# A nanobody against kynureninase, mutation by mutation

The starting design was a 126-residue nanobody that rested its three CDR loops and part of its framework against kynureninase from an Acidimicrobiaceae bacterium. All structures and binding effects described here came from computation, not measurement.

Target: MLLDAGMERVYEKSVALSERFIQLSDQQLTTLGFDVRSPRNSDQRGSHVALFHPYAQAVGLALINEQAVIPDFRPPDLLRFGFAPLYTSFADVDATVDRIVDVVEGGGIDRWRDENPLVP

Starting design: QVQLVESGGGLVQAGDSLRLSCAASGRTFSIAIMAWFRQAPGKEREFVAAINWNSGGTYYADSVRGRFTISKDNAKNTVNLRMNSLKSEDTAIYYCAARTRDPGGSGVVIGAKRYWGQGTQVTVSS

Numbering runs sequentially along each chain, without an antibody scheme, and residues belong to the binder unless assigned to the target.

Tyr59 lay against the target's Phe73 and a helical face formed by its Gln57, Gly60, Leu61 and Ile64. Ile33 covered target Ile64 and Ile70, while CDR3 formed backbone hydrogen bonds with target Ala68, Ile70 and Tyr87. Each new design was made from the best so far, called the parent.

## CDR2 and CDR3 along target residues 69 to 72

The first design changed Ser55 to His, replacing a hydrogen-bond partner of target Asp72. It ranked worse and was dropped. No reliable pose emerged, but a ring may fit beside that carboxylate less easily than a small hydroxyl.

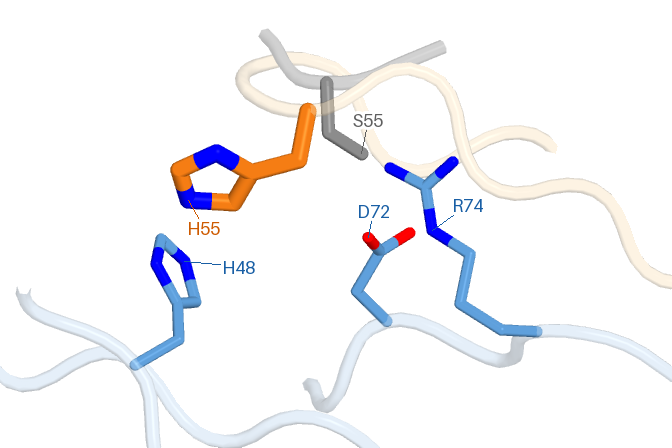
Ser55 to His near target His48, Asp72 and Arg74, with the old side chain gray, the new one orange and target residues blue. Dashes in these pictures mark polar contacts in a single prediction; the description keeps to bonds found in a majority of the models.

Next came Asn52 to Ile, Arg99 to Met and Val108 to Ile. Asn52 had hydrogen-bonded to the target backbone at Pro71, and Arg99 at Ile64 and Asn65, while Val108 lay against target Gly82 and Phe83. Predicted binding improved, and this became the parent. Ile52 met target Ile70 and Asp72, and Met99 met target Ile64. Ile108 contacted target Val69, Phe81 and Phe83 and made a backbone hydrogen bond to target Ile70. Added nonpolar contact plausibly outweighed several lost hydrogen bonds, though no single mutation could be credited.

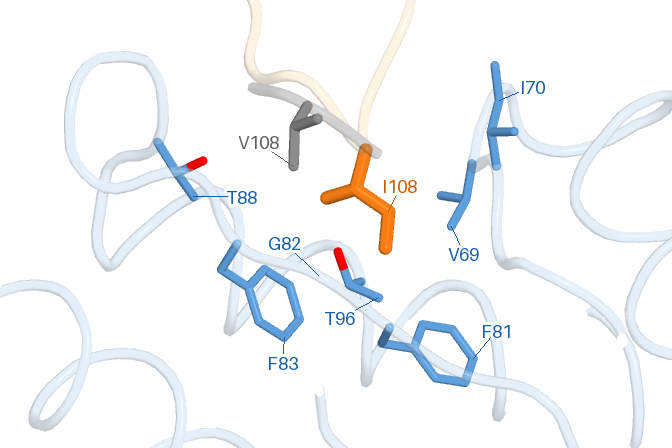
Val108 to Ile among target Val69, Ile70, Phe81 and Phe83.

Ile52 to His, Ser55 to Tyr and Val109 to Leu altered both partners of target Asp72 and a valine that grazed target Val69 and Thr96. The calculation strongly disfavored this design and could not place it reliably. Two rings near Asp72 may have crowded CDR2.

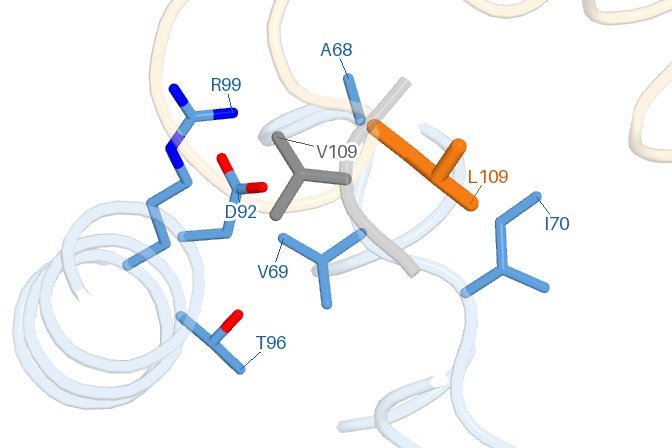
Val109 to Leu, overlaid on the parent's pose near target Val69, Asp92 and Thr96.

Ile52 to Asn and Ile108 to Val restored the original residues facing target Ile70 and Phe83, while Thr100 to Val changed a residue without steady contact. This design ranked far worse and had no dependable pose. That suggested the isoleucines mattered, although Val100 could also have been responsible.

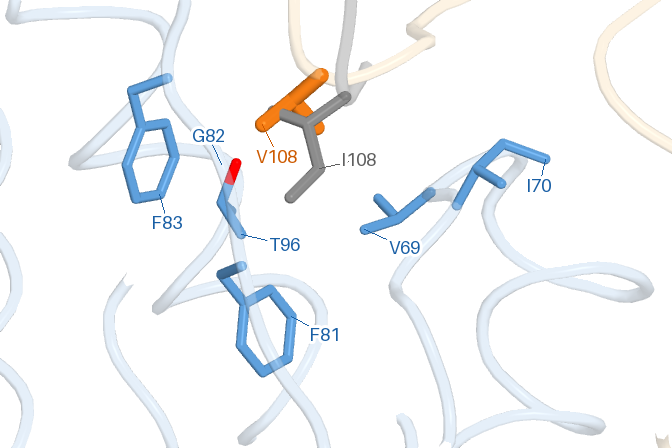
Ile108 to Val beside target Val69, Phe81 and Phe83.

## Around target Ile64 and Ile70

Ile33 to Val trimmed one carbon from the CDR1 residue covering target Ile64 and Ile70. The design was predicted to bind better and was carried forward. Valine touched the same two residues, so the contacts did not explain the gain.

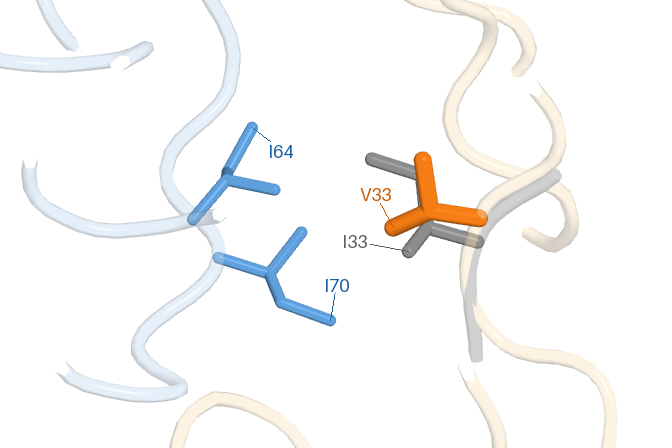
Ile33 to Val against target Ile64 and Ile70.

Arg114, which only brushed target Asn65, was then mutated to Leu. Predicted binding was greatly reduced, and the pose became uncertain. So light a contact hardly accounted for the loss; perhaps arginine suited a polar edge or supported the shape of CDR3.

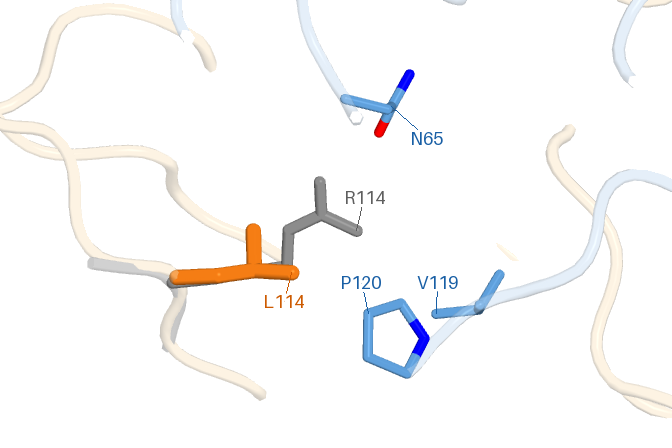
Arg114 to Leu, overlaid on the parent's pose near target Asn65, Val119 and Pro120.

Another design combined Tyr59 to Glu, Gly107 to Leu and Ile108 to Leu. Tyr59 had covered the target helix, Gly107 had skimmed target Tyr87 and Thr88, and Ile108 had rested on target Phe81 and Phe83. It ranked far worse, with no convincing placement. Putting a charge on the largely nonpolar helical face was one likely cost.

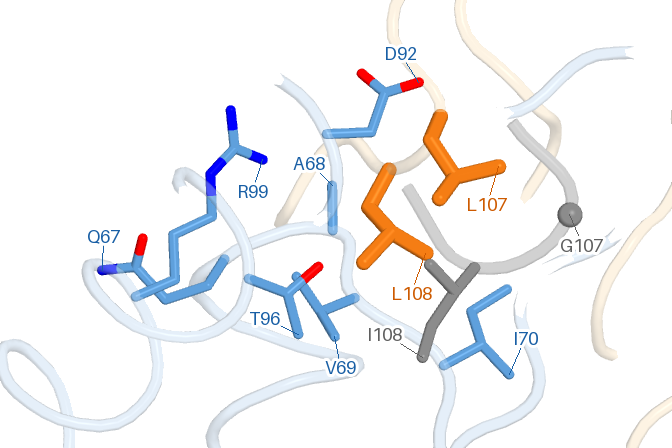
Ile108 to Leu and Gly107 to Leu, overlaid on the parent's pose near target Val69, Ile70 and Asp92.

Val33 to Met, Tyr59 to Leu and Val109 to Phe changed two residues contacting target Ile64 and one lightly touching target Val69. The combination was expected to reduce affinity sharply, and its pose was unresolved. All three replacements were hydrophobic, suggesting that shape mattered too. Leucine also lacked the hydroxyl available to Tyr59 for bonding to the backbone of target Pro71.

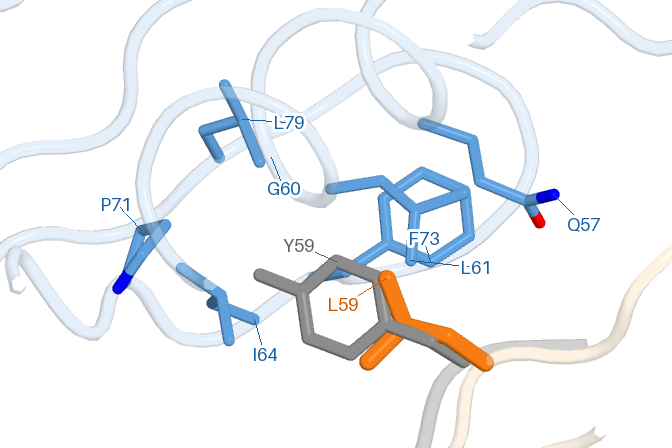
Tyr59 to Leu among target Gln57, Leu61, Ile64, Pro71 and Phe73.

Ile52 to Phe, Tyr59 to Asp and Ile110 to Val followed. Both isoleucines had leaned on target Ile70, and the tyrosine on the helix. This design was heavily disfavored and found no trustworthy pose. A short, charged aspartate probably replaced the ring poorly, though its effect was not isolated.

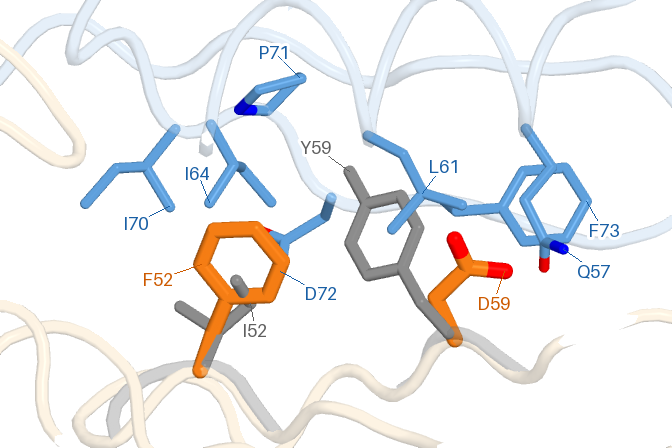
Tyr59 to Asp and Ile52 to Phe, overlaid on the parent's pose near target Ile64, Ile70 and Phe73.

Within CDR3, Arg101 to Tyr and Gly105 to Ile accompanied Ile108 to Tyr. The first two positions had grazed target Ile70 and Tyr87 respectively, while Ile108 had contacted target Phe81 and Phe83. Predicted binding fell steeply. Tyr101 and Ile105 made no lasting contact, and Tyr108 lay against target Val69 and Asp92, without the backbone bond to target Ile70. The ring may have been too large for the isoleucine's site.

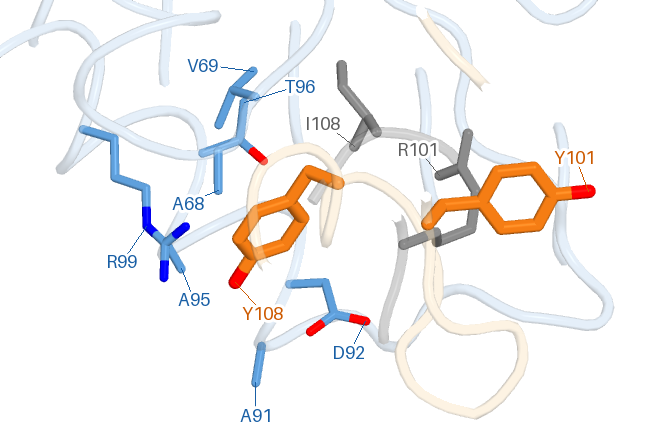
Ile108 to Tyr and Arg101 to Tyr, with target Val69, Asp92 and Thr96.

Val33 to Asp changed only the side chain over target Ile64 and Ile70. It ranked far worse. No firm pose was obtained, but burying a carboxylate against two isoleucines would likely strip away its water without supplying a polar partner.

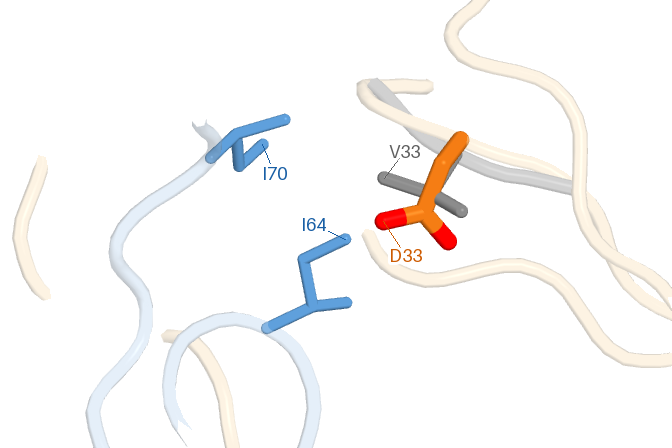
Val33 to Asp, overlaid on the parent's pose beside target Ile64 and Ile70.

Ile52, resting on target Ile70, was mutated to Leu. Predicted binding was essentially unchanged, so the parent stayed. Leu52 touched target Ile70 and Asp72, suggesting that this site accepted either branching pattern.

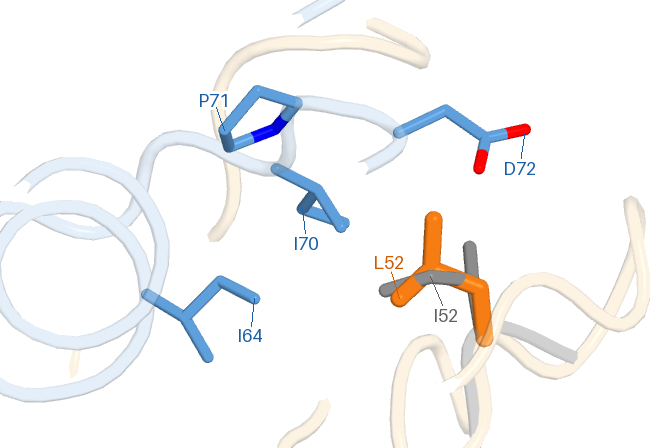
Ile52 to Leu near target Ile64, Ile70, Pro71 and Asp72.

## The flanks of CDR2 and CDR3

Gly57 to Ser, Ile110 to Phe and Gly111 to Arg came together. The glycines had lightly touched target Asp72 and Ala68 respectively, and Ile110 had contacted target Ala68 and Ile70. The calculation favored this design, making it the parent. Ser57 lay against target Asp72 and hydrogen-bonded to the backbone of target Phe73. Phe110 kept only the Ile70 contact, and Arg111 had no steady partner. The new hydrogen bond or the broader ring may have helped, but their effects were not separated.

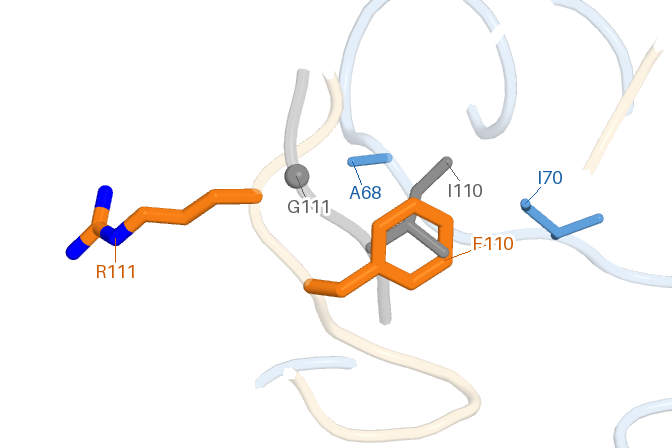
Ile110 to Phe and Gly111 to Arg beside target Ala68 and Ile70.

The next mutations were Ile108 to Leu, Val109 to Ala and Phe110 to Tyr. Ile108 had contacted target Phe83, Val109 had skimmed several residues including target Arg99, and Phe110 had covered target Ile70. The design was predicted to bind worse. Leu108 lost steady contact, Ala109 brushed only target Arg99, and Tyr110 shifted to target Ala68, so the loop probably covered less hydrophobic surface.

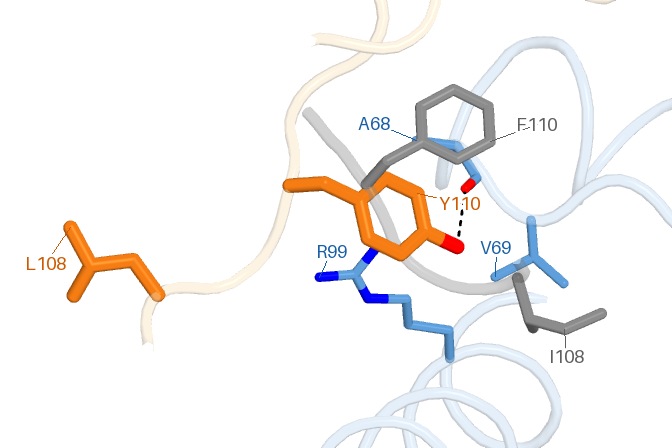
Ile108 to Leu and Phe110 to Tyr near target Ala68, Val69 and Arg99, with the parent overlaid on the new pose.

Ser106 to Arg lengthened a residue that sat loosely by target Tyr87, Thr88 and Asp92. It ranked worse. Arg106 settled against target Tyr87 and Ile108 regained target Phe81, so the contacts left the decline unexplained.

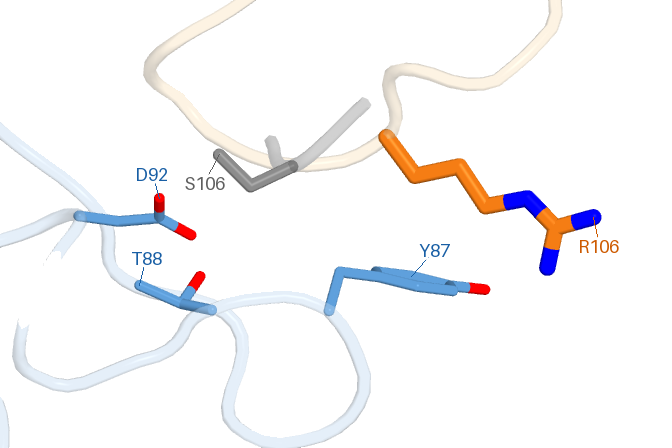
Ser106 to Arg near target Tyr87, Thr88 and Asp92.

Tyr59 to Trp, Ser106 to Gln and Gly107 to Tyr enlarged the residue on the target helix and two that grazed target Tyr87 and Thr88. Predicted binding was much poorer, with no reliable pose. Tryptophan may have overfilled its site, or CDR3 may have needed glycine's flexibility.

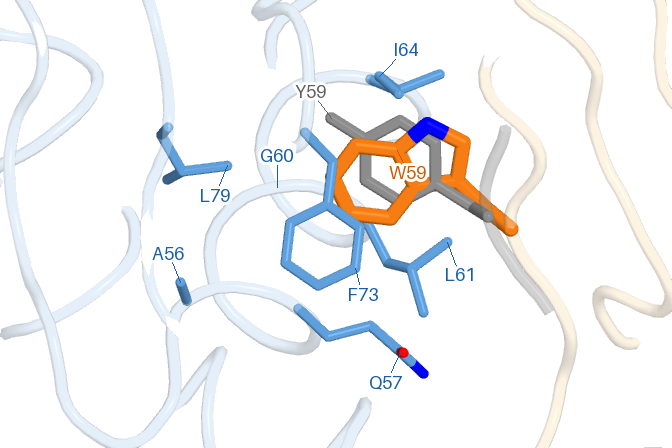
Tyr59 to Trp among target Gln57, Gly60, Leu61, Ile64 and Phe73.

## The interface as a whole

The best design carried Val33, Ile52, Ser57, Met99, Ile108, Phe110 and Arg111. It ranked far better than the start, although its predicted interface was only moderately confident.

Final design: QVQLVESGGGLVQAGDSLRLSCAASGRTFSIAVMAWFRQAPGKEREFVAAIIWNSGSTYYADSVRGRFTISKDNAKNTVNLRMNSLKSEDTAIYYCAAMTRDPGGSGIVFRAKRYWGQGTQVTVSS

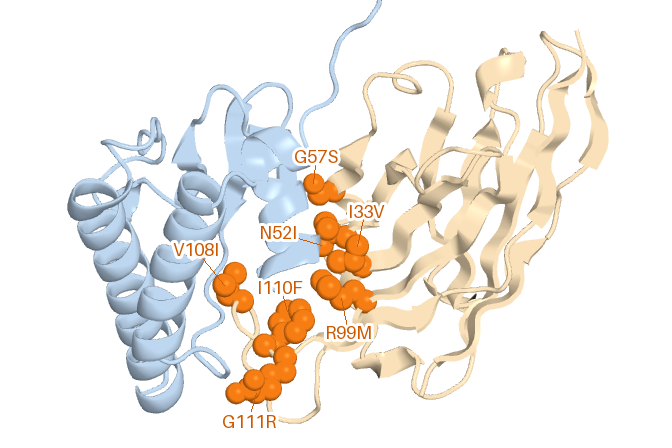
The final complex, with the target pale blue, the binder pale orange and side chains that differ from the start as orange spheres.

The predictions favored nonpolar cover for target Ile64 and Ile70: valine at binder position 33, isoleucine or leucine at 52, and Met99 and Phe110, both introduced alongside other mutations. Isoleucine at 108 reached target Phe83, and tyrosine at 59 spanned the helix while bonding to target Pro71. Every design replacing either ranked lower, though always with other mutations present. Beside target Asp72 and Phe73, the favored design used small hydrogen-bonding serines at 55 and 57.

Single mutations argued against aspartate at 33, histidine at 55, arginine at 106 and leucine at 114, while combinations cautioned against added bulk at 105, 107 and 109. Overall, the calculation preferred a closely fitted hydrophobic center with polar residues kept around its edge.